# Side chains at the interface of a FliS minibinder

The target is the flagellar secretion chaperone FliS, from Bacillaceae.

Target sequence: MEFLTEEAVYKKTPQQLTALLYEGLINSLEEAIASTKKGDYIHANKRLQKANDILRRLGVGLKYDAGIIAHQLDALYNYMAERLIDANVKKDVAMMEEVLTIAKDIANAWNEALKKQPTTNVAAKKAAAYEQFIMTE

Starting minibinder: MSPLEREARRIIERFLNGEISEEEFEREADDFIEAAIKEAKKNGNKDAIRALVEFIIGLIIYLALYYYN

Structure prediction before any mutation:
């Protein structure tokens, strides 16, 4: 019973996992901005590295689930990652805030889309396959 | 509305209205994204960034309404 209960709690659709990754991205960017403003560049760099790891994971997930928009979303994620690398080198808060605004806008659109999506067996099947794929790393 | 934002809307609307196929849309979207990213990499080109975001939001809305409804 505990294994089934724990598995059910941790099982998420690819869309729900994407929403969690957006939340982590936003939090990491907010921490990086605050740290950069305080001159804590070591902590800011750590947060920006985490943000770029999340963007990479978002891009990997697209290859299997995003359909016709996978290429366009991947291009946006790569742009955001490159922008954050440049922002970190320059300690440029405005560039970080630019990426944060993008992340918030797409996360809001994604979360609004999830509210309109009913639960389906297709989503459960995709979540199981996606979860198994990311576990082999 | 900037020229890039107007182009983003035009591409999304033509796709959603069935005026262009998925294959034609993919080509137009790739060309648009490449151009918009090139412009966004120029410092201070916030119009290009807004256009990119509007385009992606339109695609996310399409997925929600078309594939998961």

Every structure and binding outcome here is a computed prediction, and none has been tested by experiment.

## The binder's second helix and the start of its third

Would threonine in place of the binder's Ile33 help or hurt the interaction with FliS? It is predicted to help. Both side chains sit against target Gln72 from the second helix, but threonine is smaller and carries a hydroxyl, which may make it a better neighbour for a polar amide.

Elsewhere, binder Phe25 gains a contact with target Ile68, binder Ile49 meets target Tyr79, and binder Ile57 takes over from Val53 against target Asp105. This mutant becomes the baseline, the design on which further mutations are made.

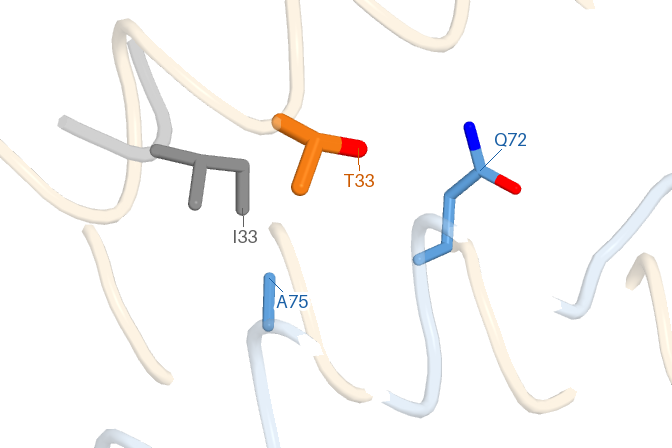
Threonine (orange) in place of Ile33 (gray), with target Gln72 and Ala75 in blue. Dashes in these pictures mark polar contacts in a single prediction; some don't hold up in repeat predictions, and the text doesn't count them.

Is it true that arginine in place of the binder's Lys41 makes for poorer binding than the baseline? No, predicted binding is comparable. Either residue forms a salt bridge from the second helix to target Glu82. The positive charge they share seems to be enough, and Lys41 stays.

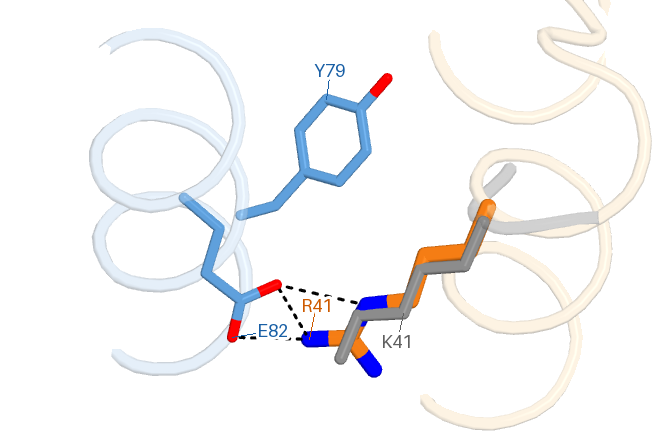
Arginine in place of Lys41, with target Tyr79 and Glu82.

Does tryptophan in place of the binder's Val53 affect binding? It seems to: predicted binding weakens sharply. Valine, on the third helix, nestles against target Leu76 and Ile102, while tryptophan keeps only Ile102. Both side chains are hydrophobic, so the likely problem is shape, with a broad double ring fitting badly where a compact branch sits well. The baseline keeps Val53.

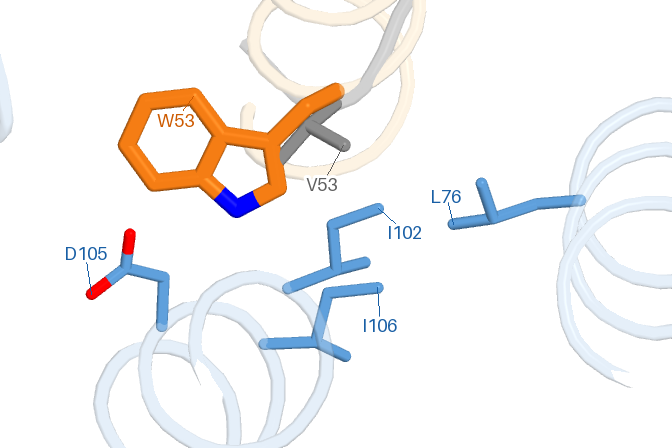
Tryptophan in place of Val53, with target Leu76, Ile102, Asp105 and Ile106.

Would glutamine in place of the binder's Arg50 help or hurt? Neither, really, according to the prediction. Arginine reaches from the third helix to form a salt bridge with target Asp105, whereas neutral glutamine finds no lasting partner. Salt bridges often contribute little when water competes for both charges, which may be the case here. Arg50 remains.

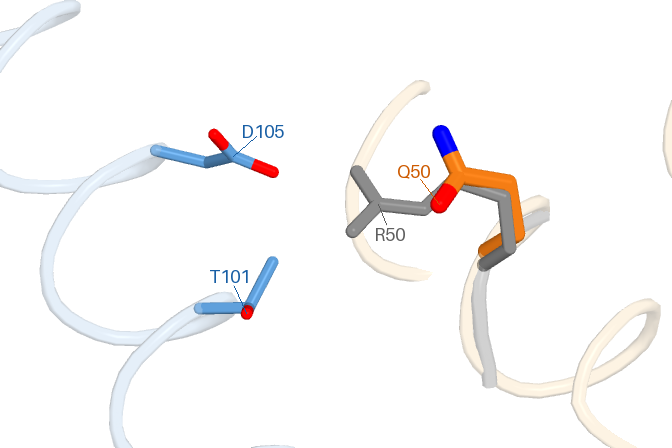
Glutamine in place of Arg50, with target Thr101 and Asp105.

Does the mutant with tyrosine in place of Ile49 bind more poorly than the baseline? Yes, it is predicted to bind far more poorly. Early in the binder's third helix, isoleucine rests against target Tyr79. Tyrosine hydrogen-bonds to target Tyr79 and Arg83 and presses against both, as well as Glu98 and Ile102. Binder Leu52 also picks up target Leu76.

Those extra contacts do not explain the loss. Perhaps accommodating the larger ring and its hydroxyl costs more than the new interactions return. Ile49 is retained.

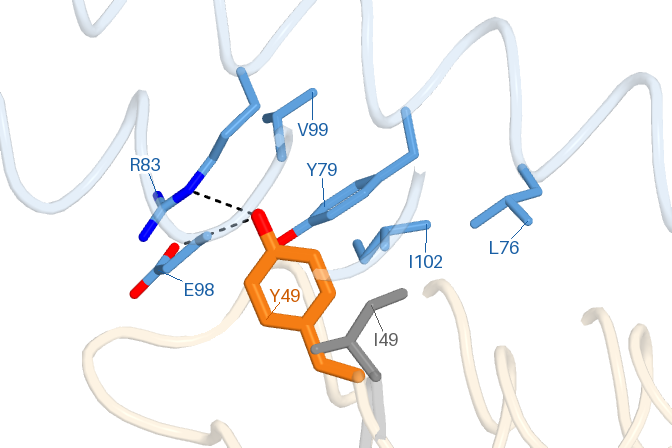
Tyrosine in place of Ile49, with target residues including Tyr79, Arg83, Glu98 and Ile102.

## Across the binder's first two helices

Does tyrosine in place of the binder's Leu16 change how well it binds? It doesn't appear to in the prediction. Leucine, on the first helix, lies against target Lys126 and Tyr130, and tyrosine holds no consistent contact with FliS. Giving up that packing at no clear cost suggests that it carries little of the load. The baseline is unchanged.

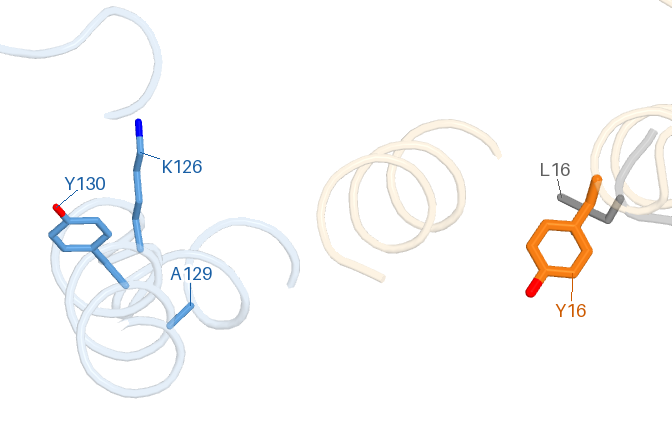
Tyrosine in place of Leu16, with target Lys126, Ala129 and Tyr130.

Would tyrosine in place of the binder's Phe25 strengthen or weaken the interaction? Neither, as modelled. This second-helix ring leans on target Ile68 with or without a hydroxyl. The mutant also gains hydrogen bonds to target Gln72, from binder Thr33 and the backbone of binder Ala29, yet they bring no clear advantage. Phe25 stays.

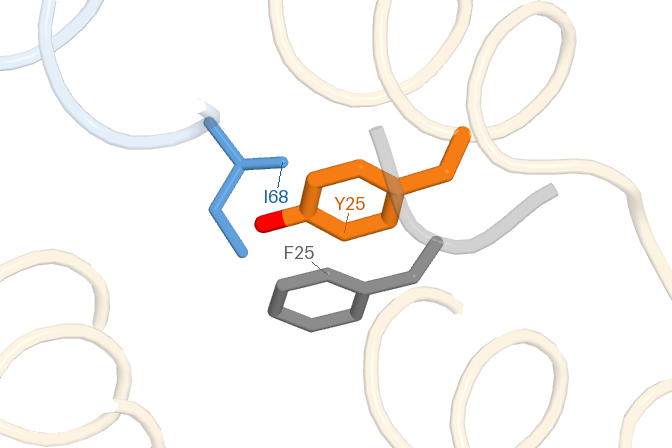
Tyrosine in place of Phe25, with target Ile68.

Should we expect poorer binding with asparagine in place of the binder's Asp30? No, this mutant is predicted to bind more strongly. Both second-helix residues touch target His71 and hydrogen-bond to target Gln72, and the backbone of binder Ala29 now bonds to Gln72 as well.

That backbone bond also appears in the Tyr25 mutant without a gain, so it is unlikely to be the whole reason. Asparagine keeps roughly the shape of aspartate while dropping the charge, which may make it cheaper to shield from water. Asn30 joins Thr33 in the baseline.

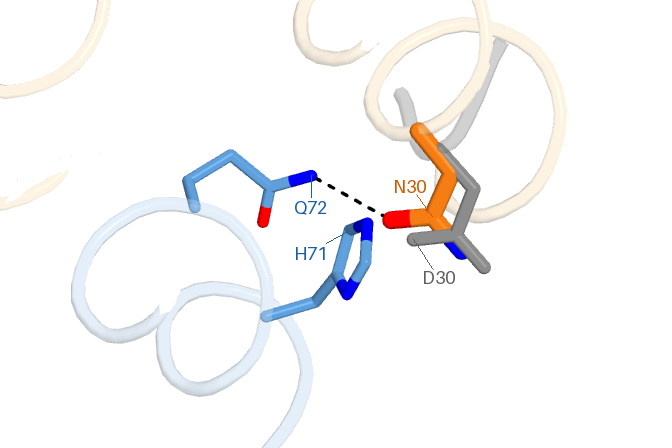
Asparagine in place of Asp30, with target His71 and Gln72.

Does arginine in place of the binder's Glu22 make a difference? It doesn't seem to, as predicted binding holds level. Glutamate, near the start of the second helix, only grazes target Ile68, while the longer arginine settles against it. Isoleucine has no charge to complement, which may be why reversing the binder's charge here matters so little. Glu22 is kept.

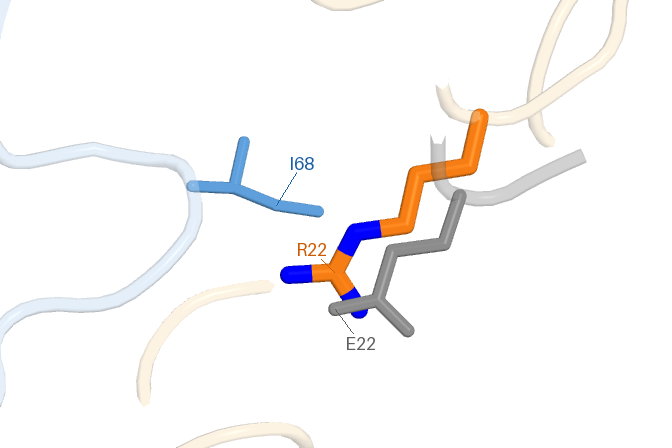
Arginine in place of Glu22, with target Ile68.

## Along the third helix to the binder's tip

Would arginine in place of the binder's Leu52 help or hurt? It is predicted to hurt badly. Leucine makes only glancing contact with target Leu76, yet with arginine the binder can no longer be placed reliably on FliS, so there are no trustworthy new contacts to read. A long, charged side chain may be unwelcome beside this hydrophobic surface, or it may disturb the binder's own packing. Leu52 stays.

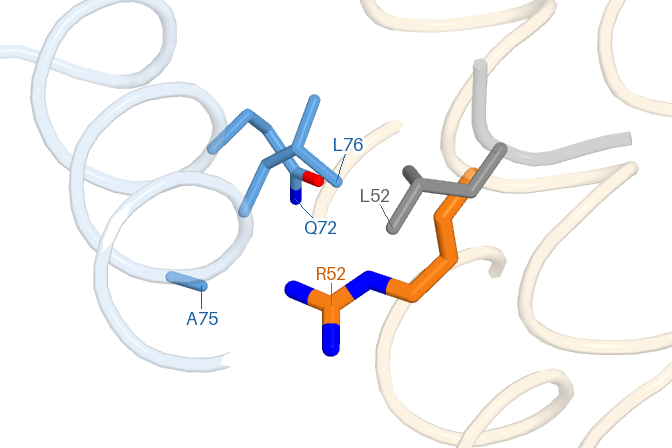
Arginine in place of Leu52, with target Gln72, Ala75 and Leu76.

Is binding poorer with glutamate in place of the binder's Leu65? No, it is computed to be comparable. Leucine, near the end of the third helix, rests against target Lys116. Glutamate could in principle pair with that lysine, but it makes no persistent contact with the target. Nearby opposite charges do not guarantee a salt bridge, and the mutation is set aside.

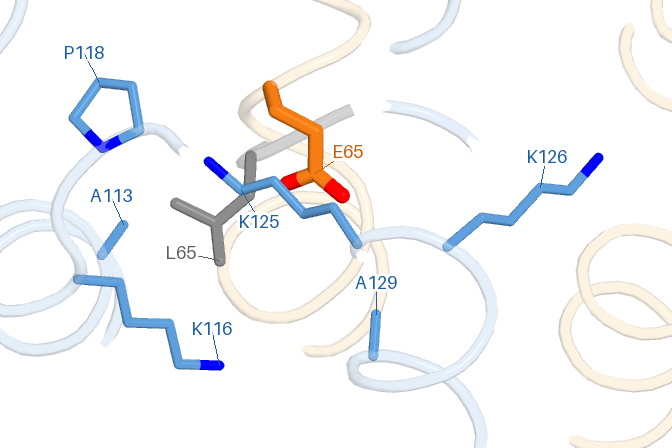
Glutamate in place of Leu65, with target residues including Ala113, Lys116, Lys125 and Lys126.

Does tryptophan in place of the binder's Tyr66 affect the interaction? Not noticeably in the prediction. Tyrosine lies along target Lys126, and tryptophan lies along neighbouring Lys125. A lysine's long carbon chain can support either ring, so this looks like an even trade near the binder's tip. Tyr66 remains.

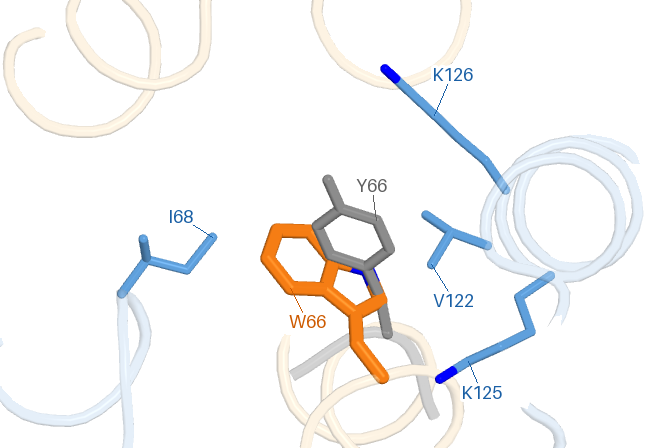
Tryptophan in place of Tyr66, with target Ile68, Val122, Lys125 and Lys126.

Would leucine in place of the binder's Tyr68 be a help or a hindrance? Neither, really: predicted binding is about the same. At this next-to-last position, tyrosine just brushes target Gln15, and leucine just brushes target Lys125. With so little engagement either way, there is probably little to gain or lose. The baseline keeps Tyr68.

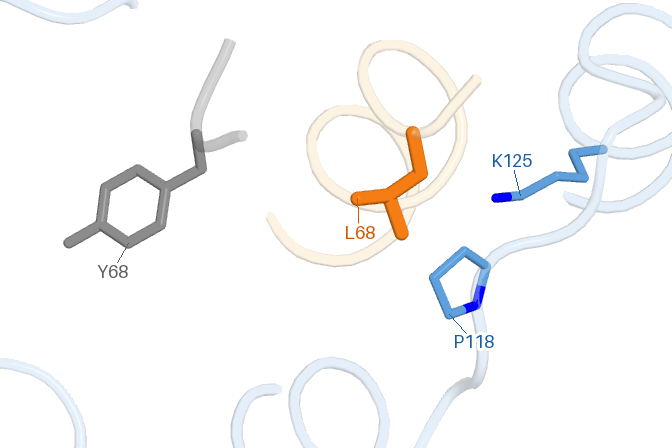
Leucine in place of Tyr68, with the old binder overlaid on the new pose beside target Pro118 and Lys125.

## The first helix and the middle of the third

Does glutamine in place of the binder's Glu13 leave it binding more poorly than the baseline? No, the two are predicted to bind similarly. Glutamate, on the first helix, skims target Tyr130 and Phe133, and glutamine has no regular contact at all. Unlike position 30, this one may be too peripheral for removing a negative charge to matter. Glu13 stays.

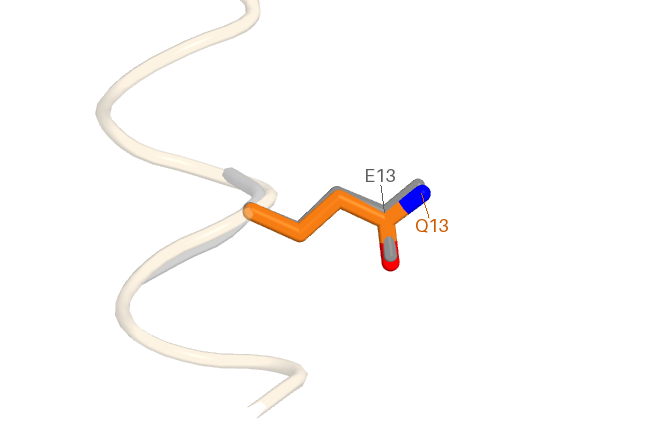
Glutamine in place of Glu13, with the old binder overlaid on the new pose and no target residue near enough to draw.

Does leucine in place of the binder's Ile57 alter binding? It seems to: predicted binding weakens. From the middle of the third helix, isoleucine meets target Asp105 and Ala109. Leucine keeps Asp105 but trades Ala109 for target Ile106. Meanwhile, binder Ile60 takes over from Ile56 against Ile106, and binder Glu13 gains contact with target Tyr130.

Leucine and isoleucine are the same size but branch at different carbons, so the loss probably reflects a poorer fit spreading through neighbouring side chains. Ile57 is retained.

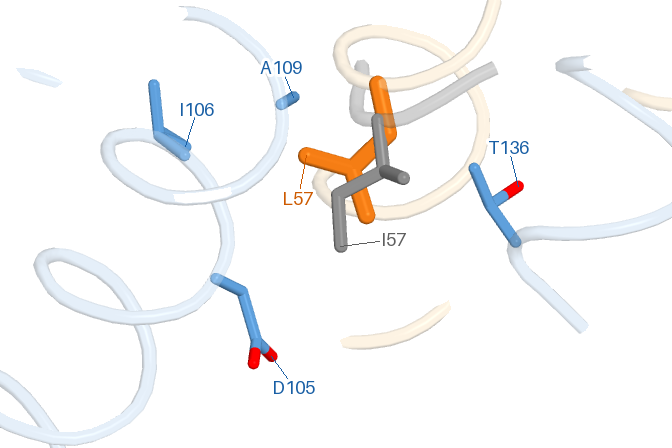
Leucine in place of Ile57, with target Asp105, Ile106, Ala109 and Thr136.

Would valine in place of the binder's Ile60 help or hurt? It is expected to hurt. One turn further along the third helix, isoleucine spans target Ala109 and Trp110, while valine reaches only Trp110. Valine branches at the same point but is one carbon smaller, and it plausibly leaves this hydrophobic patch underfilled. The baseline keeps Ile60.

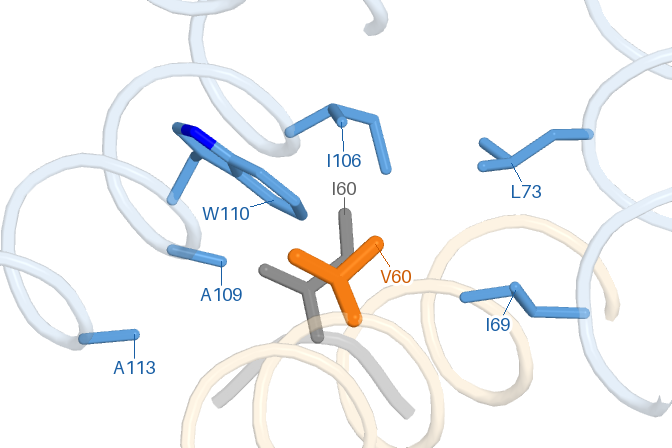
Valine in place of Ile60, with target residues including Ile106, Ala109 and Trp110.

## The whole interface

The best design carries threonine in place of Ile33 and asparagine in place of Asp30. It is predicted to bind far better than the starting minibinder, and its interface is modelled with confidence.

Final sequence: MSPLEREARRIIERFLNGEISEEEFEREANDFTEAAIKEAKKNGNKDAIRALVEFIIGLIIYLALYYYN

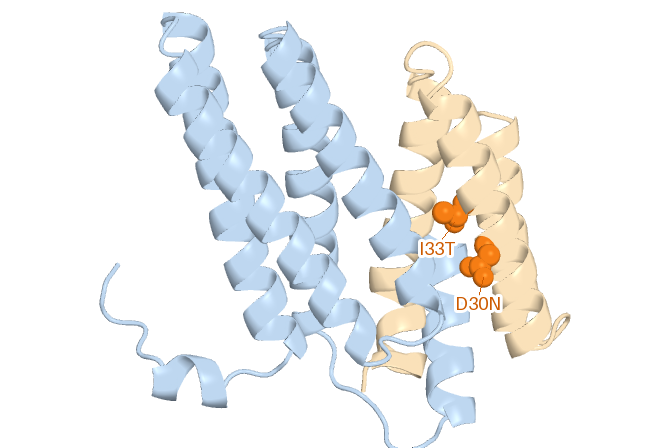
The final complex, with FliS in pale blue, the binder in pale orange and the mutated side chains, Asn30 and Thr33, as orange spheres.

The predictions favor a binder that meets target His71 and Gln72 with compact, neutral, polar side chains. Binder Asn30, Thr33 and the backbone of Ala29 all hydrogen-bond to Gln72 in the final model. Further along the second helix, Ile37 and Ala40 sit against target Tyr79, and either lysine or arginine at position 41 pairs with target Glu82.

On the third helix, the predictions favor closely fitted aliphatic side chains. Binder Ile49 meets target Tyr79, Val53 meets target Ile102, Ile57 meets target Asp105 and Ala109, and Ile60 meets target Ala109 and Trp110. Binder Ile56 and Leu59 extend this surface, although no mutant tests them. Binder positions 13, 16, 22, 25, 50, 65, 66 and 68 look more forgiving, each tolerating the one alternative tried.

The changes to avoid, on these predictions, are bulky aromatics at binder positions 49 and 53, arginine at 52 and, less severely, shifted branching at 57 or a shorter side chain at 60. As modelled, FliS favors a snug hydrophobic fit along the binder's third helix and uncharged polar partners around its own Gln72.